# A nanobody against a DUF1844 protein

The starting design is a nanobody (VHH) that lies across a helical surface and the neighboring loops of its target, a DUF1844 domain-containing protein from a hydrothermal vent metagenome. All structures and outcomes here are computed predictions of the interface, and none has been checked by experiment.

Target sequence: MSTEKTEDTEDLLKDSGSARGVNLGADEGSVDDTLPAPEFTTFIYSLSTTALMQMGEIDNPETNKKDKNYQLAKHTIDLLDMLKEKTKNNLTEEESKLMEGVLYDLRTCYCKIVG

Starting nanobody: QVQLQESGGGLVQAGGSLRLSCAGSGRMGLIYAMAWFRQAPGKEREFVSSIERLKGTTVYRDSVKGRFTIARDNAANAVYLQMNSLKPEDTAVYYCAAAHDGEGYSYWGQGTQVTVSS

Computed backbone of the complex, before any changes:
């Protein structure tokens, strides 16, 4: 499908039987590249995924390489920390718990790797 | 990382019910969503159902809507699939999966066999 999908297009879709193409959003309502409304928690998960890829904890599907960059990983974690501070007192309870948990897990992972 | 362990598969007659469980361990706080997939022999793996861990939003494959229910227990880092009104076409290995974001699934369990006899 779009951004991925039908033919032999790695650009948009991703692999045979790809969990990505059908996956989290499951059945896309529209193939017209309708983007979901931005949500704070989705953005936080996306940043945490970026940090994990930069630490080599998960593969980068765009390059299929484990291109570790620990300086960038630290930078991404620092961005999340800045967001936590800038959004202080303006988050729901669930959002606050997410920010706290994500930062704790990413910092723990970073320290274990970098030492 | 994250490890996923399925259980609850088995043999059941058509019209029967089964409940699958998936227990997650590791850095579950970074997991955005969990899902069930299935793969019948000679077929491609296909999506069955998903649930977002924070918001609880669920999605179902059309062919299982009304028969299957996905549920989560975040305190136990678990997700469940209640399968009712089972049909022989539901026979497959069922896999639990977990994703860090909306772009794809990063972790997979080993699968549990579900067999529905006529």
């Amino acid at each position: 499908m779009s951004t991925e999908k039908t033919e032999d297009t790695e650009d948009l879709l991703k692999d045979s039987g790809s969990a990505r193409g059908v996956n989290l959003g499951a059945d896309e309502g529209s193939v017209d590249d309708t983007l979901p409304a931005p949500e704070f928690t989705t953005f936080i998960y996306s940043l945490s995924t970026t940090a994990l890829m930069q630490m080599g904890e998960i593969d980068n599907p765009e390059t299929n390489k484990k291109d570790k960059n620990y300086q960038l990983a630290k930078h991404t974690i620092d961005l999340l920390d800045m967001l936590k501070e800038k959004t202080k007192n303006n988050l729901t309870e669930e959002e606050s718990k997410l920010m706290e948990g994500v930062l704790y897990d990413l910092r723990t992972c970073y320290c274990k790797i970098v030492g | 990382q994250v490890q996923l362990q399925e259980s609850g598969g088995g043999l059941v007659q058509a019209g029967g019910s089964l409940r699958l469980s998936c227990a997650g361990s590791g850095r579950m706080g970074l997991i955005y969503a969990m899902a069930w997939f299935r793969q019948a022999p000679g077929k491609e793996r296909e999506f069955v159902s998903s649930i977002e861990r924070l918001k609880g939003t669920t999605v179902y494959r059309d062919s299982v809507k009304g028969r299957f229910t996905i549920a989560r227990d975040n305190a136990a880092n678990a997700v469940y699939l209640q399968m009712n009104s089972l049909k022989p076409e539901d026979t497959a290995v069922y896999y639990c999966a977990a994703a860090h974001d909306g772009e794809g699934y990063s972790y997979w369990g080993q699968g549990t066999q579900v067999t529905v006899s006529s």

Numbering runs sequentially along each chain, with no antibody scheme.

The binder's CDR1 sets Leu30 among the target's helical residues Leu52, Val102, Asp105 and Leu106. In CDR2, Leu54 rests on target Thr41 and Glu94, and Lys55 forms a salt bridge with target Glu39. In CDR3, His100 and Asp101 hydrogen bond to target Thr49. A target loop carrying Ala19 and Leu24 lies along the nanobody's flank, against CDR3 and the framework. This design is the first baseline, and each trial is made from the current baseline and compared with it.

## The helical face and the flanking loop

Trial 1 makes L30V in CDR1, and predicted affinity falls sharply. Leucine reaches target Leu52, Val102, Asp105 and Leu106, whereas the valine variant cannot be placed reliably on the target. Valine is a carbon shorter and branches next to the backbone, so it probably cannot fill this largely hydrophobic patch.

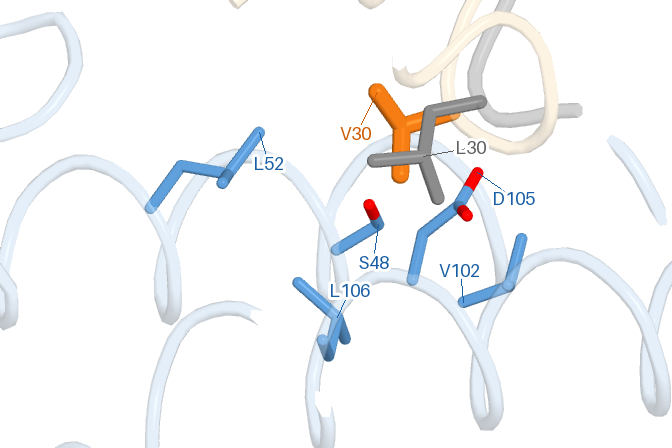
L30V, with the old side chain in gray, the new one in orange, and target Ser48, Leu52, Val102, Asp105 and Leu106 in blue. Only one of the repeated predictions is pictured each time, with dashes for its possible hydrogen bonds; the discussion ignores those that don't recur across predictions.

Trial 2, Y32L/V59Q, scores far below the baseline. Tyr32 in CDR1 lies against target Leu24 and Tyr45, while Val59 in CDR2 only grazes target Gly25. With both replaced, no dependable binding mode emerges. Leucine may be a poor substitute for a flat ring against the target's tyrosine, but the glutamine could equally be responsible.

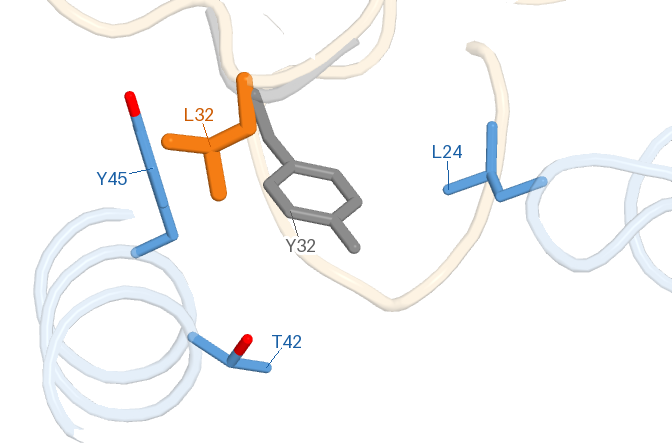
Y32L, laid onto the earlier design's pose, with target Leu24, Thr42 and Tyr45.

In trial 3, the CDR3 mutation G104F is disfavored by the calculation. The glycine makes marginal contact with target Leu24, and with phenylalanine the nanobody's position becomes uncertain. There may be little room for a ring, or the loop may need backbone angles that glycine adopts most easily.

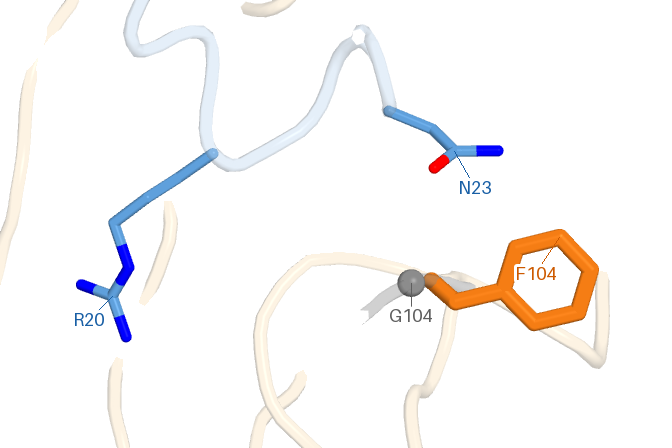
G104F beside target Arg20 and Asn23.

Trial 4 combines K55L/A99L, and the predicted effect is strongly negative. In the baseline, Lys55 of CDR2 pairs with target Glu39 and Ala99 of CDR3 sits against target Leu24. The variant has no convincing placement. One mutation removes a complementary charge and the other adds bulk where a methyl group already makes contact, so either could do the damage.

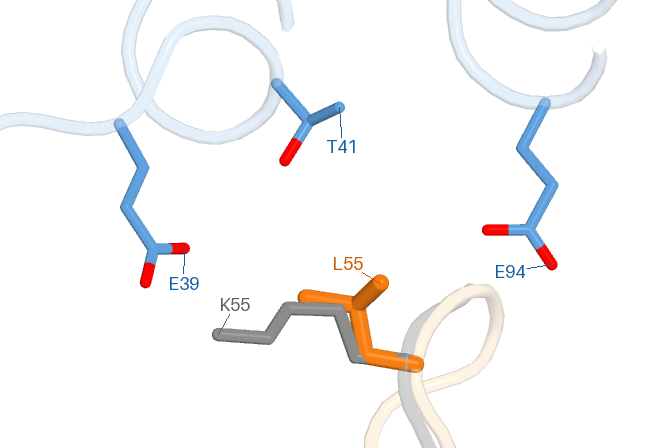
K55L, superposed on the earlier pose, with target Glu39, Thr41 and Glu94.

With L54F/Y107F, trial 5 underperforms badly in silico. Leu54 of CDR2 normally meets target Thr41 and Glu94, and Tyr107 of CDR3 just brushes target Ile58. The new complex is too uncertain to read contacts from. A rigid ring may fit poorly in the leucine's place, though that cannot be separated from the loss of the tyrosine hydroxyl.

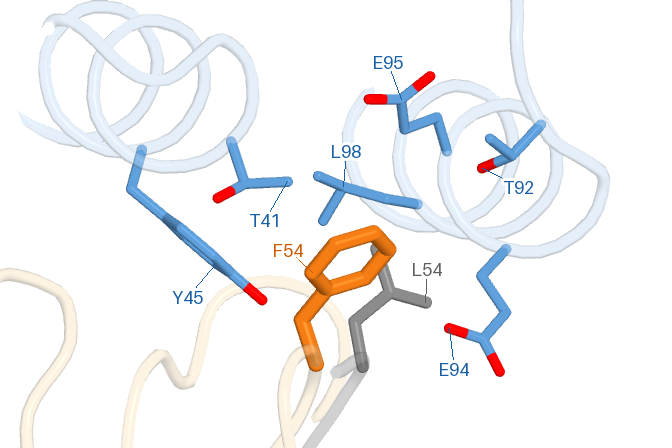
L54F among target Thr41, Tyr45, Glu94 and Leu98.

Trial 6 introduces V59I in CDR2, and predicted affinity drops steeply. Valine hardly engages target Gly25, yet one added carbon leaves the nanobody without a well-defined position. The contacts do not explain so large an effect.

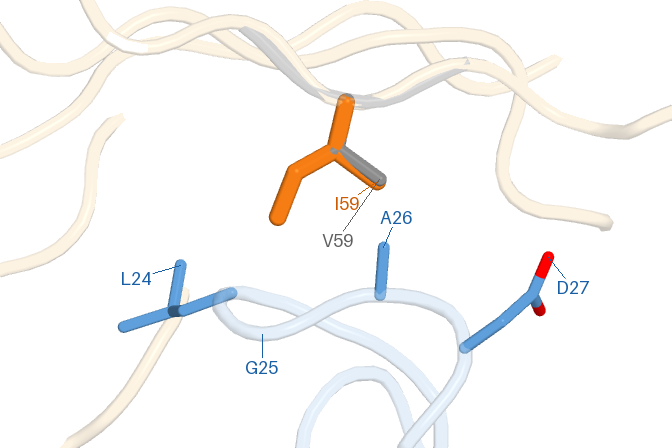
V59I, laid onto the earlier pose, with target Leu24, Gly25, Ala26 and Asp27.

## CDR1 and CDR3 across the helices

Trial 7 makes Y32F/S106E and scores above the baseline. The nanobody shifts, and Phe32 in CDR1 keeps the contact with target Tyr45 while giving up the tyrosine's contact with target Leu24. Glu106 in CDR3, like the serine before it, only skims target Ile58. Chemically, the ring has lost a hydroxyl and CDR3 has gained a negative charge, but the contacts do not show which matters. Both mutations are carried forward.

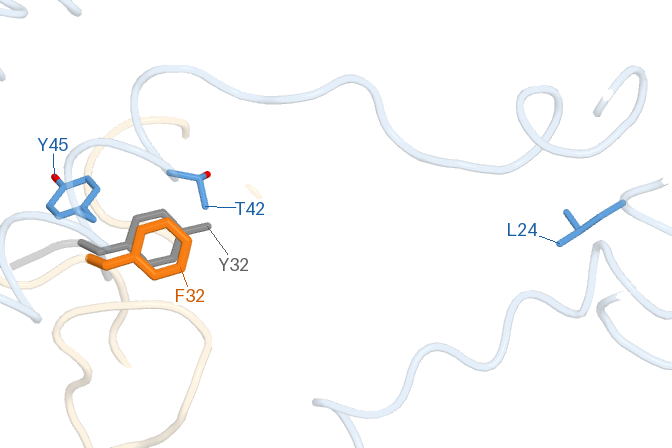
Y32F with target Leu24, Thr42 and Tyr45.

In trial 8, R27Y in CDR1 raises predicted affinity. In the current baseline, the arginine makes only glancing contact with target Glu57 and Cys109. Tyrosine lies against Asp105, Thr108 and Cys109 on a target helix, where a broad ring plausibly settles better than a flexible, charged chain. As the nanobody adjusts, the backbone of its Gly29 gains a hydrogen bond to target Asp105, and the backbone of its His100 loses the one to target Thr49. R27Y joins the baseline.

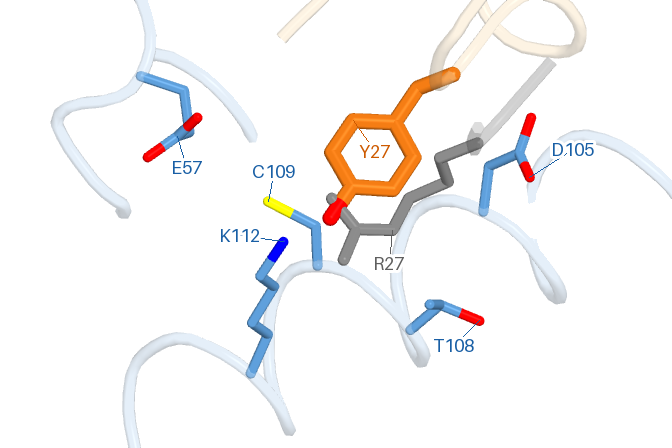
R27Y with target Glu57, Asp105, Thr108, Cys109 and Lys112.

Trial 9, F32D/G102L, is heavily disfavored by the calculation. Before the change, Phe32 of CDR1 rests on target Tyr45, and Gly102 of CDR3 lightly touches target Arg20 and Val22. Afterward there is no trustworthy arrangement. Aspartate puts a charge that is costly to bury in place of a ring, and leucine may crowd or strain the CDR3 loop. Their shares of the loss are unknown.

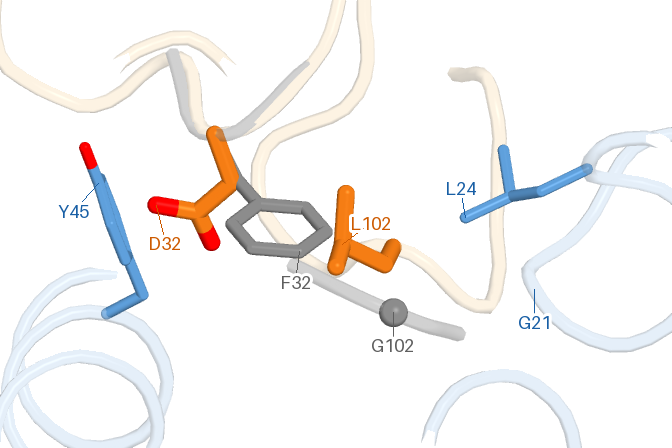
F32D/G102L, overlaid on the earlier pose, with target Gly21, Leu24 and Tyr45.

Trial 10 makes H100G in CDR3, with a large negative predicted effect. The histidine spans target Thr49, Leu52 and Ile58, and without it the model finds no reliable fit. Its backbone hydrogen bond is already absent from this baseline, so the likely cost is lost side-chain packing, perhaps together with a floppier loop.

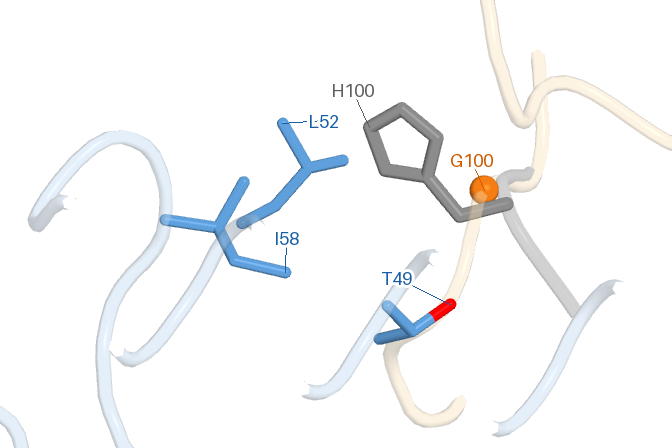
H100G, laid onto the earlier pose, with target Thr49, Leu52 and Ile58.

In trial 11, E106I in CDR3 scores far below the baseline. The nanobody moves, and isoleucine makes real contact with target Ile58, which glutamate scarcely reaches. An added hydrophobic contact is therefore no guarantee of improvement. The carboxylate may contribute something that packing cannot replace, or a β-branched residue may distort the loop.

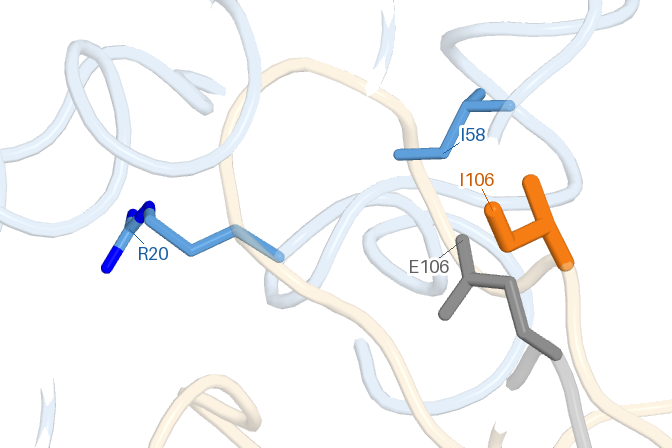
E106I with target Arg20 and Ile58.

Trial 12 pairs M28R/H100Y, and predicted affinity falls a long way. Met28 in CDR1 is at the fringe of target Asp105, while His100 in CDR3 is seated on target Thr49, Leu52 and Ile58. The variant's placement is unresolved. Tyrosine may be too long for the histidine's site, which, along with the glycine result, would suggest a close size requirement. The arginine, however, is not tested separately.

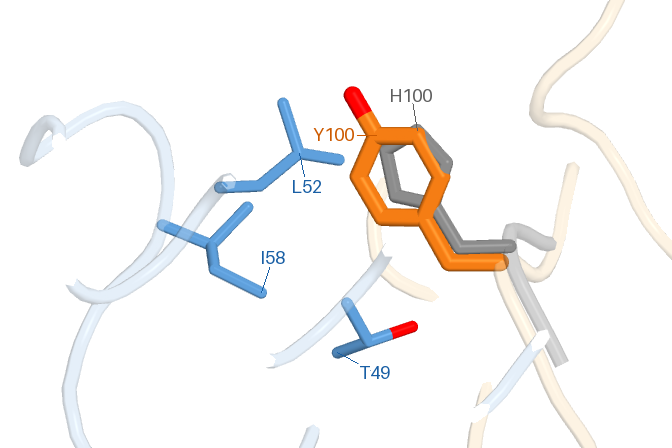
H100Y against target Thr49, Leu52 and Ile58.

Y27I/Y105W, in trial 13, underperforms by a wide margin in silico. The nanobody repositions, and its CDR1 residue 27 leaves target Asp105, Thr108 and Cys109 for target Leu52. In CDR3, Trp105 keeps the tyrosine's contact with target Leu24 and hydrogen bonds to that residue's backbone, but no longer rests on target Ala19. The new bond apparently does not repay the disturbed packing, and either mutation may be at fault.

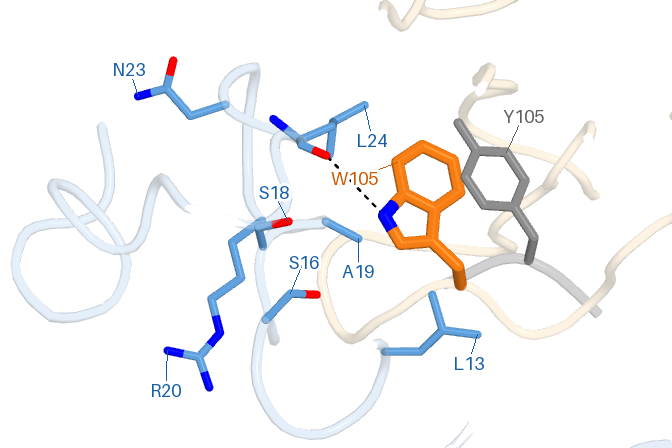
Y105W with nearby target residues, including Ala19, Arg20, Asn23 and Leu24.

Trial 14 restores the original CDR1 tyrosine with F32Y, and predicted affinity is essentially unchanged. The ring still meets target Tyr45 and now also reaches target Leu24, as does the binder's Ala99. Either aromatic residue seems to serve. This points to S106E as the likelier source of the gain in trial 7, although R27Y has since changed the background. The baseline keeps Phe32.

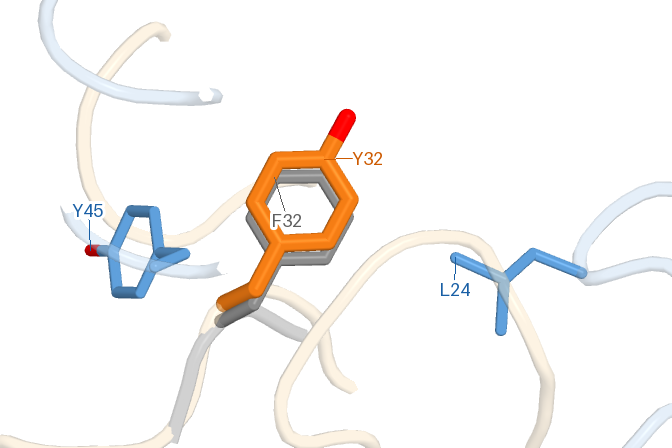
F32Y with target Leu24 and Tyr45.

## CDR2 and the neighboring binder loops

Trial 15 makes L54A/G104T, and the predicted effect is negative. Leu54 of CDR2 by now touches target Thr41, Glu94 and Leu98, of which alanine retains only Thr41. In CDR3, Gly104 grazes target Arg20 and Gly21, while threonine finds no consistent partner. In the shifted complex, binder Lys55 gains packing against target Glu39, but binder Asp101 loses its hydrogen bond to target Thr49. Shortening the leucine is a plausible cause, though replacing this glycine is also unfavorable in trial 3.

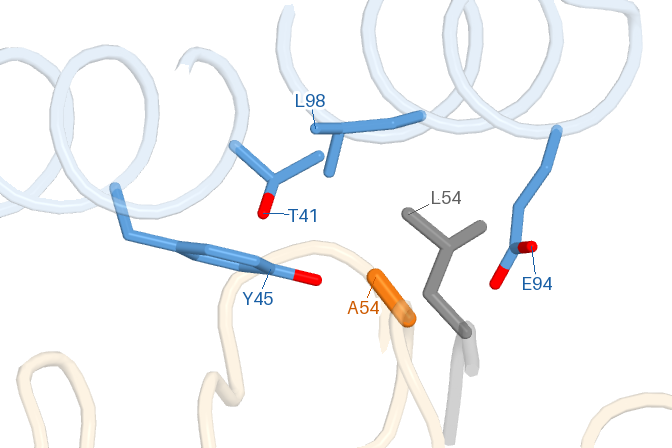
L54A with target Thr41, Tyr45, Glu94 and Leu98.

In trial 16, G29A in CDR1 outperforms the baseline in silico. Alanine preserves the backbone hydrogen bond to target Asp105 and adds packing against target Gly101 and Asp105. A glycine in a helix leaves a shallow hollow on its surface, and the new methyl group probably occupies the one at target Gly101. The accompanying shift also brings binder Phe32 against target Leu24. G29A is carried forward.

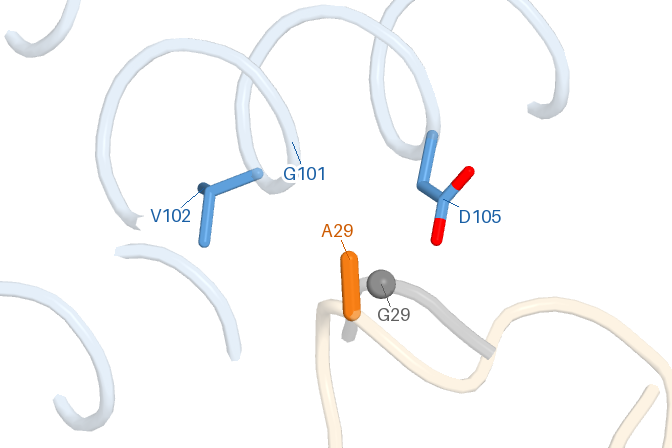
G29A facing target Gly101, Val102 and Asp105.

Trial 17, I31V in CDR1, scores about level with the baseline. Both side chains make only slight contact with target Tyr45, so the extra carbon seems to do little. The complex shifts, and binder Ala29 loses its packing on target Asp105, as does binder Phe32 on target Leu24, at no clear predicted cost. Ile31 stays.

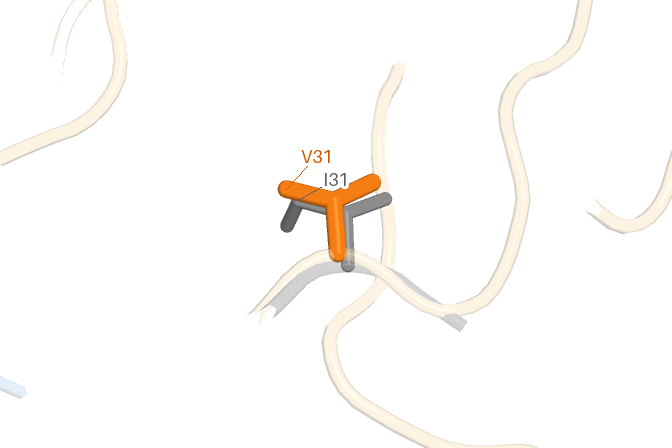
I31V, with no target residue close enough to be drawn.

Trial 18 places L54K in CDR2, and predicted affinity falls. As the nanobody moves, lysine keeps the leucine's contact with target Leu98 but exchanges target Thr41 and Glu94 for Tyr45. It forms no salt bridge with the nearby glutamate. A branched, uncharged side chain appears to suit this site better, consistent with the phenylalanine and alanine variants, though each of those carries a second mutation.

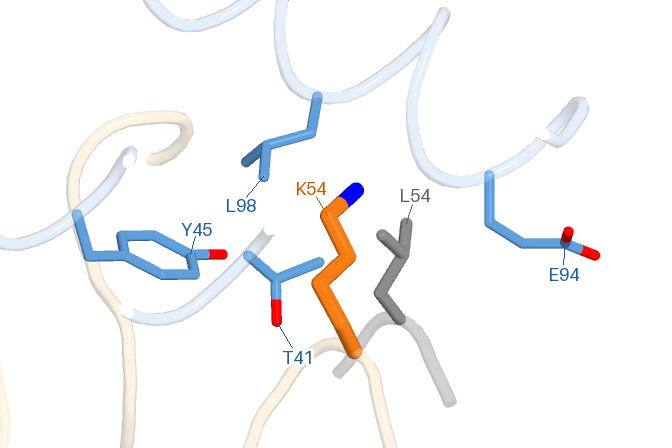
L54K among target Thr41, Tyr45, Glu94 and Leu98.

In trial 19, V59H in CDR2 is neutral in the calculation. Val59 lies against target Gly25 in this baseline, whereas histidine holds no lasting contact, and the shift also takes the binder's framework Phe47 off that glycine. These contacts look dispensable, and tolerance of histidine means that size alone cannot explain the earlier V59I result. Val59 is retained.

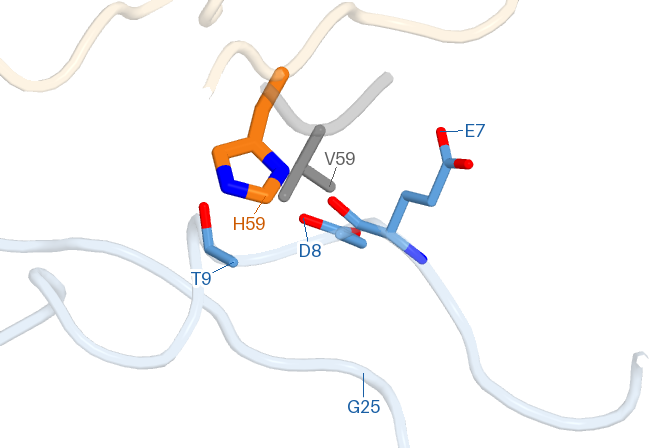
V59H with target Glu7, Asp8, Thr9 and Gly25.

## The interface as a whole

The best design is the baseline established in trial 16. It carries R27Y/G29A/Y32F/S106E, scores far above the starting nanobody, and has a confidently predicted interface.

Final nanobody: QVQLQESGGGLVQAGGSLRLSCAGSGYMALIFAMAWFRQAPGKEREFVSSIERLKGTTVYRDSVKGRFTIARDNAANAVYLQMNSLKPEDTAVYYCAAAHDGEGYEYWGQGTQVTVSS

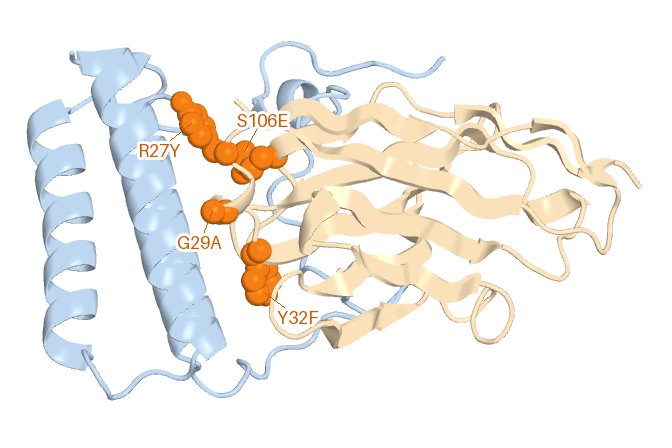
The whole final complex, with the target in pale blue, the binder in pale orange, and the side chains of R27Y/G29A/Y32F/S106E as orange spheres.

On the target's helices, the predictions favor a closely fitting, uncharged CDR1. That means a tyrosine at binder position 27 over target Asp105, Thr108 and Cys109, and an alanine at 29 against target Gly101, with its backbone bonded to target Asp105. Binder position 30 does best with the full reach of leucine into the hydrophobic patch, and position 32 takes either phenylalanine or tyrosine against target Tyr45.

In CDR2, the favored design keeps Leu54 on target Thr41, Glu94 and Leu98, with Lys55 opposite target Glu39. In CDR3, it keeps His100 on target Thr49, Leu52 and Ile58, with Asp101 hydrogen bonded to that threonine. The target's flanking loop is held by backbone hydrogen bonds from binder Glu103 and Tyr105 to target Gly21 and Ala19, respectively, and by packing around target Leu24. Binder Glu106 forms a salt bridge with target Arg20 in the final model, which may be why an acidic side chain is preferred there.

The predictions argue against trimming the binder's Leu30 or His100, putting lysine at 54, replacing Glu106 with isoleucine, or building out Gly104 with a bulky ring. They also disfavor isoleucine at binder position 59, for no evident structural reason. The gains that can be traced to single mutations come from adding well-matched packing beside an existing anchor, Leu30, while leaving that anchor intact.